Designing a nanobody against a leucine-rich repeat protein

The target is a protein segment from Symmachiella macrocystis containing two leucine-rich repeats. The site lies across its strands and adjoining loops, where charged side chains surround hydrophobic ones. All structures and binding effects described here are computed, not measured.

Target sequence: MDHDFQRVVSIEGSANHLRPAANHLRWLRNVEYVLLREATDEDLAYIGQFTELKILDLRYCEKITDTGLQHLLSLTKVEDLDLSETAVTFDGVRQLYVLHNLQRLDLGGLELNEAQRDELQQALPGCEVTRY

Starting nanobody: QVQLQESGGGLVQAGGSLRLSCAVSGSFIYILSADWYRQAPGKQRELVASLTLGGNQIYADSVKGRFTITRDNAKNTVYLQMNSLKPEDTAVYYCHALLFVRGSPRSYQRYWGQGTQVTVSS

The predicted pose of the binder on its target:
């Protein structure tokens, strides 16, 4: 009856609820903001489809590891990525150096030594890397 | 243009309660995410609670069951109800918001309030 073009620009919720609808995510071309709770590495494969994404908030997704980060490398427009309280390590974070539009990266809960912090700052000089 | 104004801080005895408010004003379309952070002397700023437009909540483990974040979209105000306060809750509490802003080169912008002191005496 009423056929609106839905311009979905944001997705938020539990990954457990998103997973059953994953096949329908390919219709969403304009997503710019995603926040997920309880996400795993496999869930990030669906997120990698949102090539217009600017903000990805994965705080407290404790099951996200370095393996999952490979799915995010297609997100070339991402400006703001929050990985605080995930299971990523410094080696995983190095994969993100190709994301040249990053302006903010939150790595709270990850302990970095001085050399690791220096490497991050040199690789992502325009990015504010935050630790809490 | 955008301002975050915290209120409701103060001195309270252990076991007591406080309610913090953060009024968001200025030129923006909507609040995508609203957070409370805190920073105790000599420590790094830490997340306390977060609430998104869609109702998703995150709490630090240290405050779960004691603190509740809510928002009033009609007033563009975010609240933190703090119950069963402990001396270790003593900190400056900061409101933080991720806003969608019309017509900007960067449509998503983050703002911080000035902070409000919470002191819990034993």
């Amino acid at each position: 009856m009423d056929h609106d073009f839905q311009r979905v620009v944001s997705i938020e919720g539990s990954a457990n609820h998103l997973r059953p609808a994953a096949n329908h995510l390919r219709w969403l071309r304009n997503v710019e903001y995603v926040l997920l709770r309880e996400a795993t590495d496999e869930d990030l494969a669906y997120i990698g489809q949102f090539t217009e994404l600017k903000i990805l908030d994965l705080r407290y997704c404790e099951k996200i590891t370095d393996t999952g980060l490979q799915h995010l490398l297609s997100l070339t427009k991402v400006e703001d990525l929050d990985l605080s309280e995930t299971a990523v390590t410094f080696d995983g974070v190095r994969q993100l150096y190709v994301l040249h539009n990053l302006q903010r990266l939150d790595l709270g809960g990850l302990e970095l030594n001085e050399a690791q912090r220096d490497e991050l700052q040199q690789a992502l000089p325009g990015c504010e890397v935050t630790r809490y | 243009q955008v301002q975050l104004q915290e209120s409701g801080g103060g001195l309270v005895q252990a076991g007591g309660s406080l309610r913090l408010s953060c009024a968001v004003s200025g030129s923006f379309i909507y609040i995508l995410s609203a957070d409370w952070y805190r920073q105790a002397p000599g420590k790094q700023r830490e997340l306390v609670a977060s609430l998104t437009l869609g109702g998703n909540q995150i709490y630090a483990d240290s405050v779960k069951g004691r603190f509740t974040i809510t928002r009033d979209n009609a007033k563009n105000t975010v609240y933190l109800q703090m119950n069963s306060l402990k001396p270790e809750d003593t900190a400056v509490y900061y409101c933080h918001a991720l806003l969608f802003v019309r017509g900007s080169p960067r449509s998503y912008q983050r703002y911080w309030g000035q902070g409000t002191q919470v002191t819990v005496s034993s």

Numbering runs sequentially along each chain, without an antibody scheme. The binder's CDR1 and CDR2 face target Glu12, Tyr33, Leu35, Arg37, Arg59 and Tyr60, while CDR3 reaches Glu32, Ile55, Asp80 and Arg104. Each mutant alters the binder and is compared with the working design, the best so far.

1. With S50P/R106N, predicted binding drops sharply. Ser50 in CDR2 hydrogen-bonds to target Arg59, and Arg106 in CDR3 to target Gln103. Proline has no hydroxyl and asparagine is shorter than arginine, which may explain why both bonds disappear. Binder Asn56 also loses its bond to target Glu12.

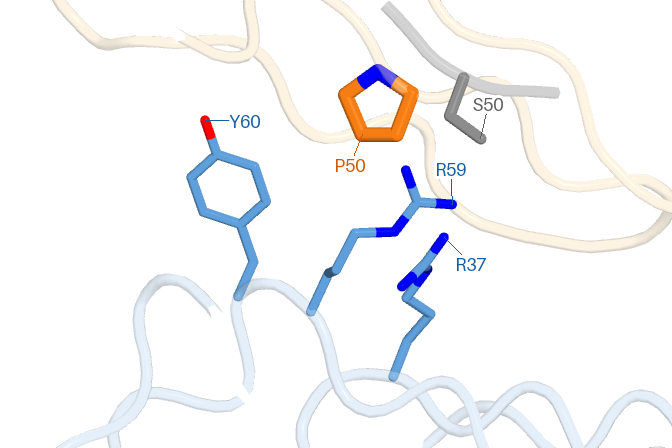
S50P near target Arg37, Arg59 and Tyr60, with the old side chain gray, the new one orange and target residues blue. Only one of the repeated predictions is pictured each time, with dashes for its possible hydrogen bonds; the text follows the consensus of the predictions, so the two can differ.

2. Once G54R/Y108H/R110T is introduced, the modelled interaction weakens greatly. In the working design, the Gly54 backbone bonds to target Glu12, Tyr108 bonds to target Glu32 and lies against Lys54 and Ile55, and Arg110 forms a salt bridge with target Asp80. The mutant has no reliable placement, so its contacts cannot be read.

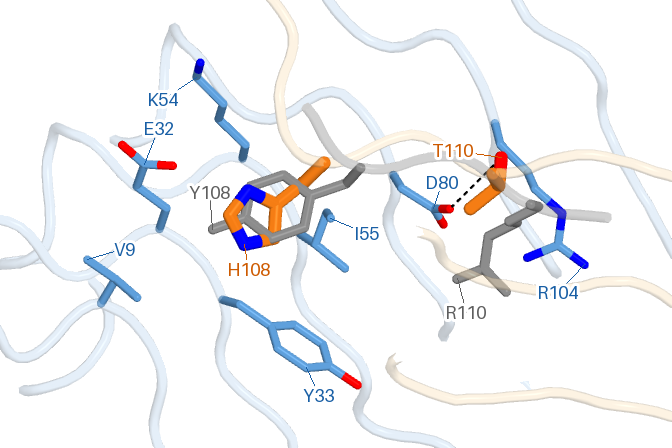
Y108H/R110T beside target Glu32, Ile55, Asp80 and Arg104.

3. Given D35E/S50G/L53M, the mutant is expected to fall short of the working design. Glu35 preserves Asp35's salt bridge to target Arg59, but Gly50 loses serine's bond to it. Met53 reaches target Val8 and Tyr33, whereas leucine only grazed Glu12. The binder shifts, loosening contacts with target Arg37 and Tyr60.

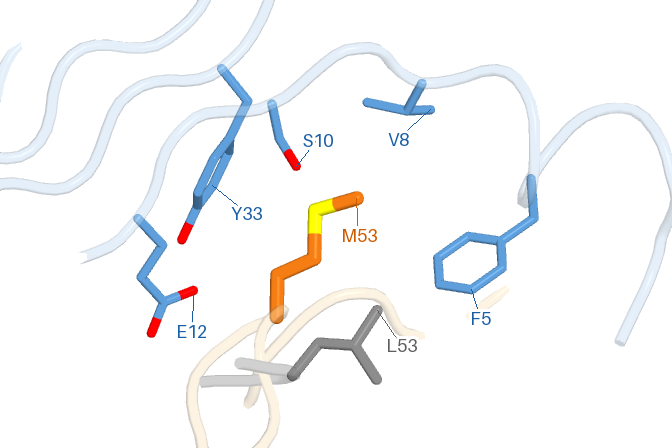
L53M near target Val8, Glu12 and Tyr33.

4. If D35S/N56K is introduced, the predicted verdict is impairment. Neutral Ser35 gives up the salt bridge to target Arg59. Lys56 loses asparagine's hydrogen bonds to target Glu12 and Arg37 and puts a positive charge beside that arginine. Either change could be costly.

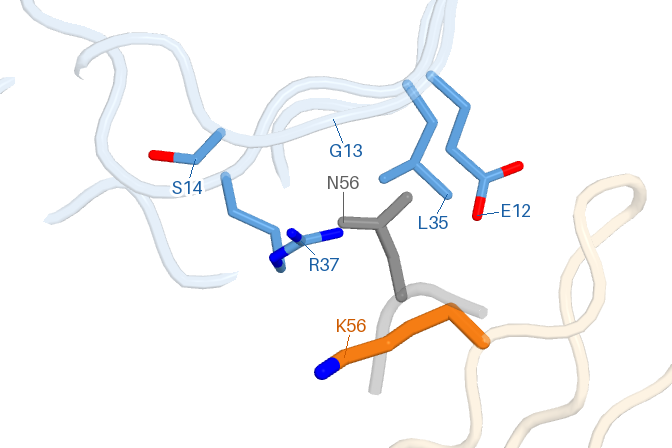
N56K beside target Glu12, Leu35 and Arg37.

5. With S50P/Y108L/R110H, computed binding goes far down, and the binding position is uncertain. Pro50 and Leu108 lack the hydroxyls that bonded to target Arg59 and Glu32, and the short, mostly neutral His110 is probably a poor partner for target Asp80.

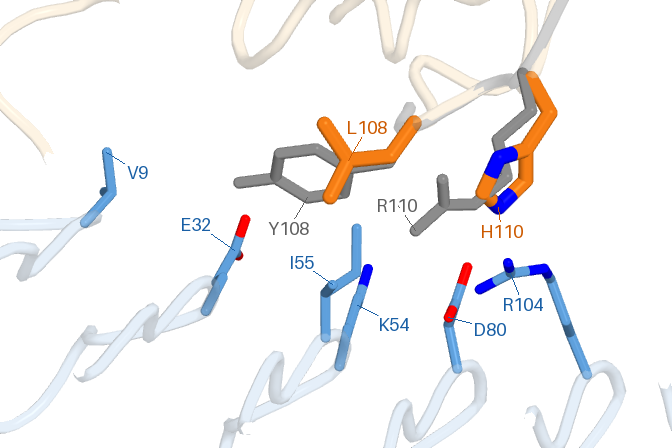
Y108L/R110H overlaid on the earlier pose, near target Glu32, Ile55 and Asp80.

6. Once L32E/R110Y is introduced, the predicted interaction is much weaker, with no dependable pose. Glu32 puts a charge where the binder's leucine rested on target Tyr33, and Tyr110 removes the charge paired with target Asp80. Relieving Arg110's possible repulsion from target Arg104 apparently does not compensate.

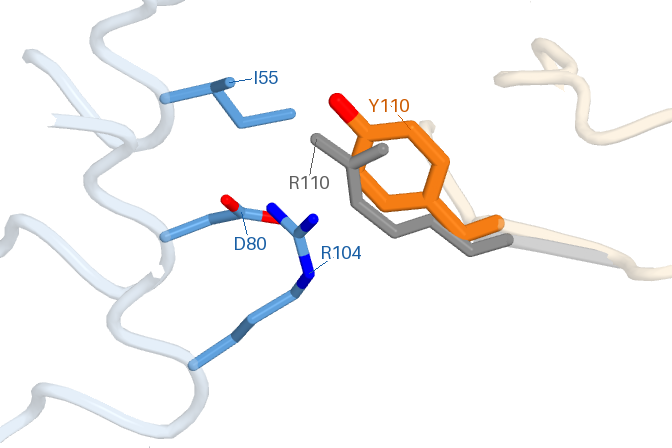
R110Y overlaid on the earlier pose, near target Ile55, Asp80 and Arg104.

7. Given T52V/R110P, the mutant is expected to bind far less well. Thr52 bonds to target Glu12 and touches Leu35; valine has its shape without its hydroxyl. Pro110 cannot form a salt bridge and constrains the backbone. No trustworthy complex emerges to separate these effects.

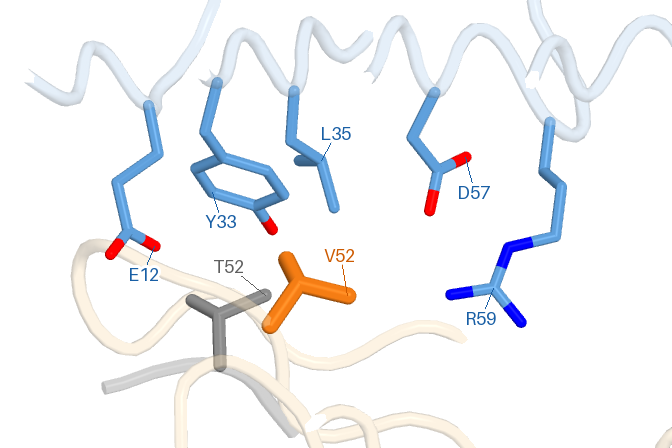
T52V overlaid on the earlier pose, near target Glu12, Tyr33 and Leu35.

8. For L53Y/L98W, the predicted verdict is weaker binding. Tyr53 gains contact with target Phe5 and a backbone bond to Glu12. Trp98 keeps leucine's contacts with target Tyr33 and Ile55 and adds Asp80. However, binder Asn56 loses its bonds to target Glu12 and Arg37, so added bulk may come at the expense of fit nearby.

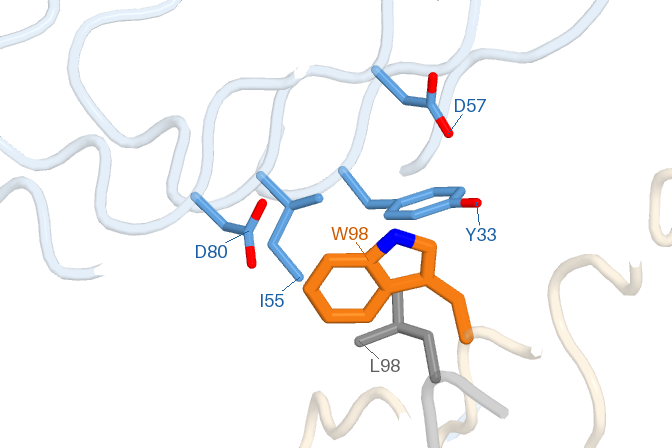
L98W among target Tyr33, Ile55 and Asp80.

9. With D35F/S50T/L53V, predicted binding goes down. Thr50 retains the hydrogen bond to target Arg59, and Val53 meets target Tyr33. Phe35, though, cannot replace aspartate's salt bridge to Arg59, a plausible cost alongside lost contacts with target Arg37 and Tyr60.

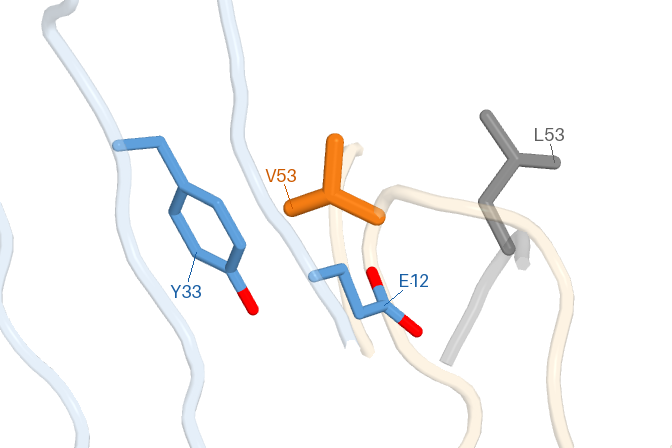
L53V near target Glu12 and Tyr33.

10. Once I58Q/Y108M/R110S is introduced, the modelled interaction weakens sharply and the pose is unresolved. Polar glutamine replaces the isoleucine lying against target Arg59 and Tyr60, while CDR3 loses the hydroxyl and charge that engaged target Glu32 and Asp80. Every Arg110 replacement so far accompanies an unreliable pose, though none is made alone.

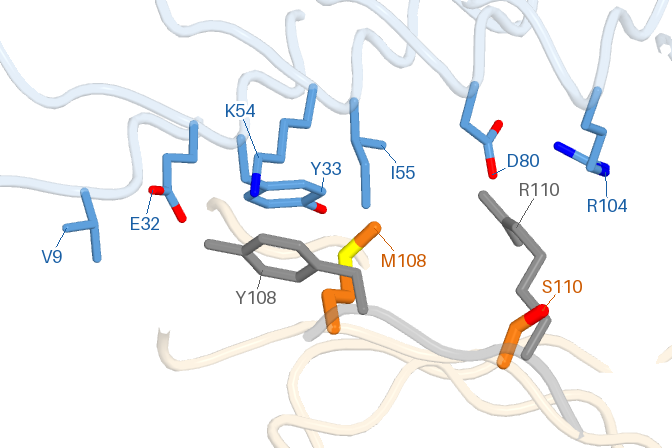
Y108M/R110S overlaid on the earlier pose, near target Glu32, Lys54 and Asp80.

11. Given D35N/L53I, the mutant is expected to fall far below the working design, and it cannot be placed reliably. Asn35 removes the charge facing target Arg59, while Ile53 changes a residue that only brushed target Glu12. Known contacts do not explain so large a loss, since other neutral residues at binder position 35 accompany smaller ones.

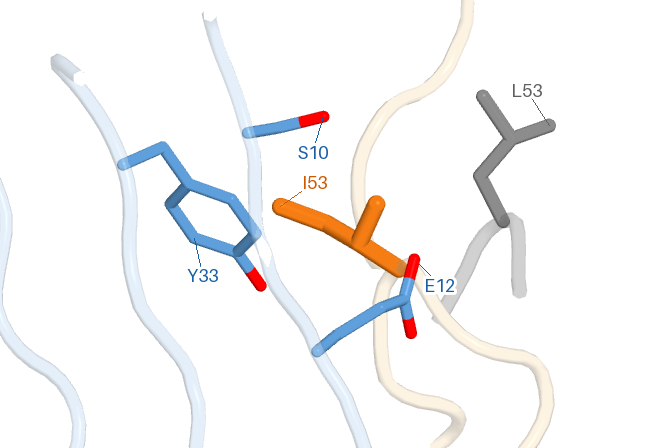
L53I overlaid on the earlier pose, near target Ser10, Glu12 and Tyr33.

12. If T52S/F100Y is introduced, the predicted verdict is improvement. Ser52 keeps threonine's bond to target Glu12 but loses its contact with Leu35. Neither phenylalanine nor tyrosine at binder position 100 touches the target consistently, so these contacts leave the gain unexplained. Both mutations enter the working design.

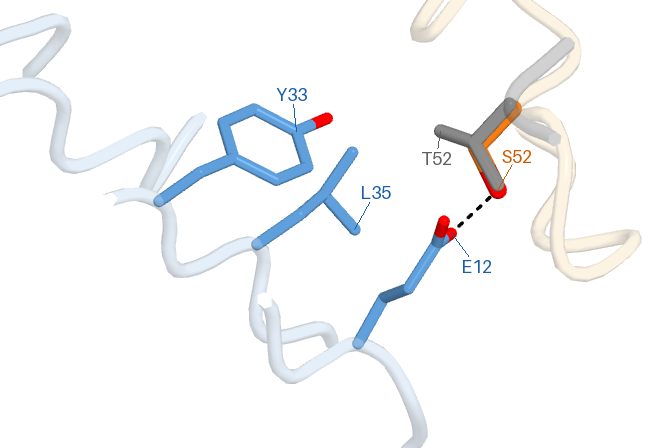
T52S beside target Glu12, Tyr33 and Leu35.

13. With S50D/S52L/G55S, computed binding falls steeply. Asp50 trades a hydrogen bond for salt bridges to target Arg37 and Arg59. Leu52 meets target Gly13, Leu35 and Arg37 but loses serine's bond to Glu12, and Ser55 makes no lasting contact. The binder shifts and its Asn56 leaves target Leu35 and Arg37, suggesting that leucine crowds this spot.

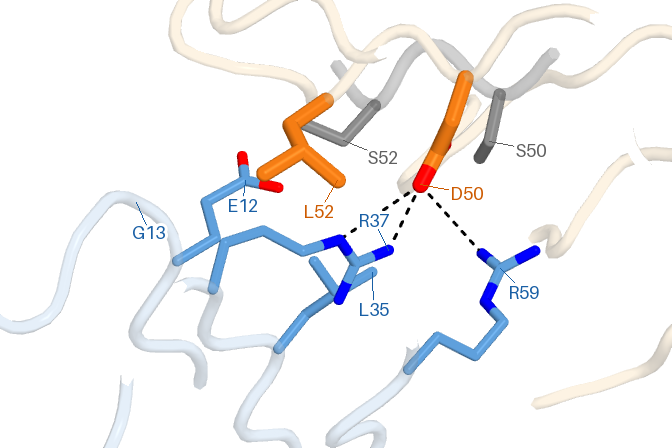
S52L/S50D near target Glu12, Leu35, Arg37 and Arg59.

14. Once S33E/L53I/G54I is introduced, the predicted interaction weakens greatly, with no credible placement. Binder Ser33 and Leu53 only skimmed the target, but the Gly54 backbone bonded to target Glu12. A bulky side chain there may distort the turn, which would also fit G54R.

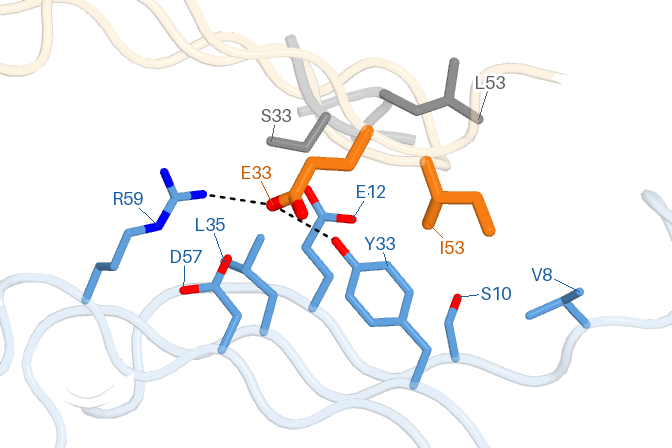
S33E/L53I near target Glu12, Tyr33 and Arg59.

15. Given S52K/N56D, the mutant is expected to trail the working design badly. Both positions previously hydrogen-bonded to target Glu12. Now Lys52 pairs with target Asp57, and Asp56 pairs with target Arg37 but sits near the like-charged Glu12. The binder moves and its Asp35, Ser50 and Ile58 all lose target Arg59, which probably outweighs the new salt bridges.

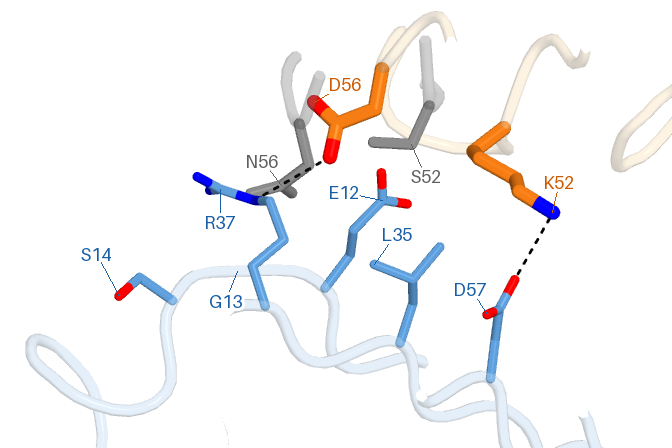
N56D/S52K near target Glu12, Arg37 and Asp57.

16. For N56D/L98V/Y108R, the predicted verdict is severe impairment, and the pose is doubtful. Asp56 again risks repelling target Glu12, Val98 offers less surface to target Tyr33 and Ile55, and Arg108 substitutes a positive charge for the ring beside target Lys54. Any of these could contribute.

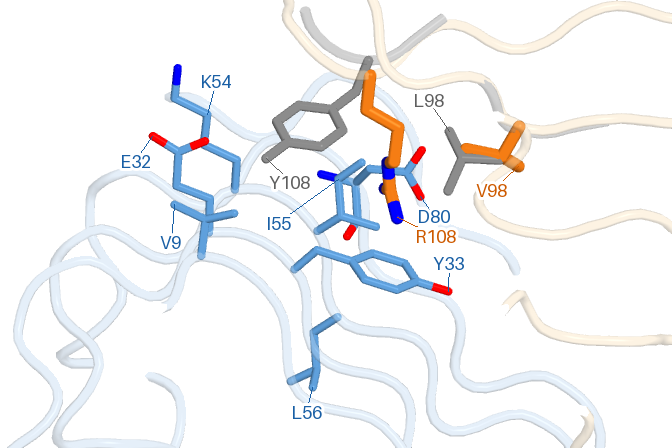
Y108R/L98V overlaid on the earlier pose, near target Glu32, Tyr33, Lys54 and Ile55.

17. With L53S/N56L/Q57T, predicted binding goes up. Ser53 hydrogen-bonds to target Glu12, which leucine only grazed. Leu56 gives up asparagine's bond to Glu12 but nestles against target Glu12, Gly13, Leu35 and Arg37. Thr57, like glutamine, hardly reaches target Arg37. Serine seems to take over the hydrogen bonding while leucine covers the patch without adding charge, though neither is tested alone. All three mutations are kept.

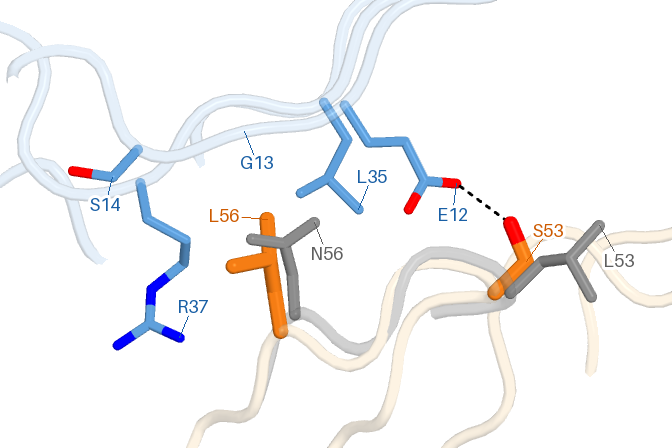
N56L/L53S beside target Glu12, Gly13, Leu35 and Arg37.

The best design overall carries T52S/L53S/N56L/Q57T/F100Y. It is predicted to bind far better than the start, with a confidently modelled interface.

Final sequence: QVQLQESGGGLVQAGGSLRLSCAVSGSFIYILSADWYRQAPGKQRELVASLSSGGLTIYADSVKGRFTITRDNAKNTVYLQMNSLKPEDTAVYYCHALLYVRGSPRSYQRYWGQGTQVTVSS

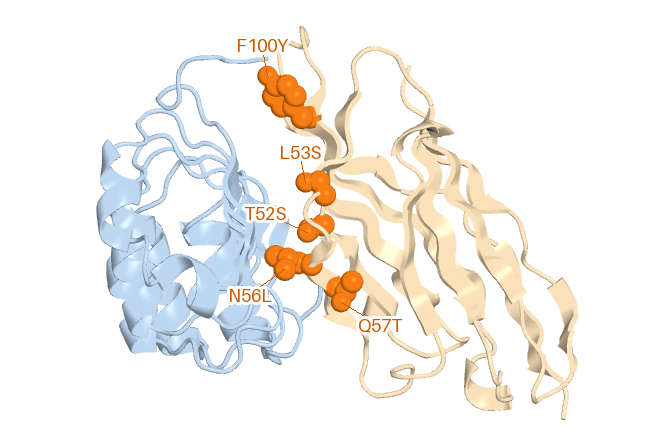
The final complex, with the target pale blue, the binder pale orange and the changed side chains as orange spheres.

Because mutations always come in groups, individual preferences remain inferences. Around target Glu12, the predictions favor small hydrogen-bond donors: binder Ser52, Ser53 and the backbone of Gly54. Next to them, an uncharged residue such as Leu56 suits target Leu35 and Arg37. Target Arg59 is best served by acidic Asp35 and the hydroxyls of Ser50 and Ser33, with Ile58 lying against it and target Tyr60.

The predictions also favor keeping binder Leu32 and Leu98 on the hydrophobic Tyr33 and Ile55 patch, Tyr108 bonded to target Glu32, and positive Arg110 paired with target Asp80. They disfavor bulk at binder positions 52 and 54, either charge at 56, proline at 50, and new contacts gained by displacing the binder from target Arg37 and Arg59.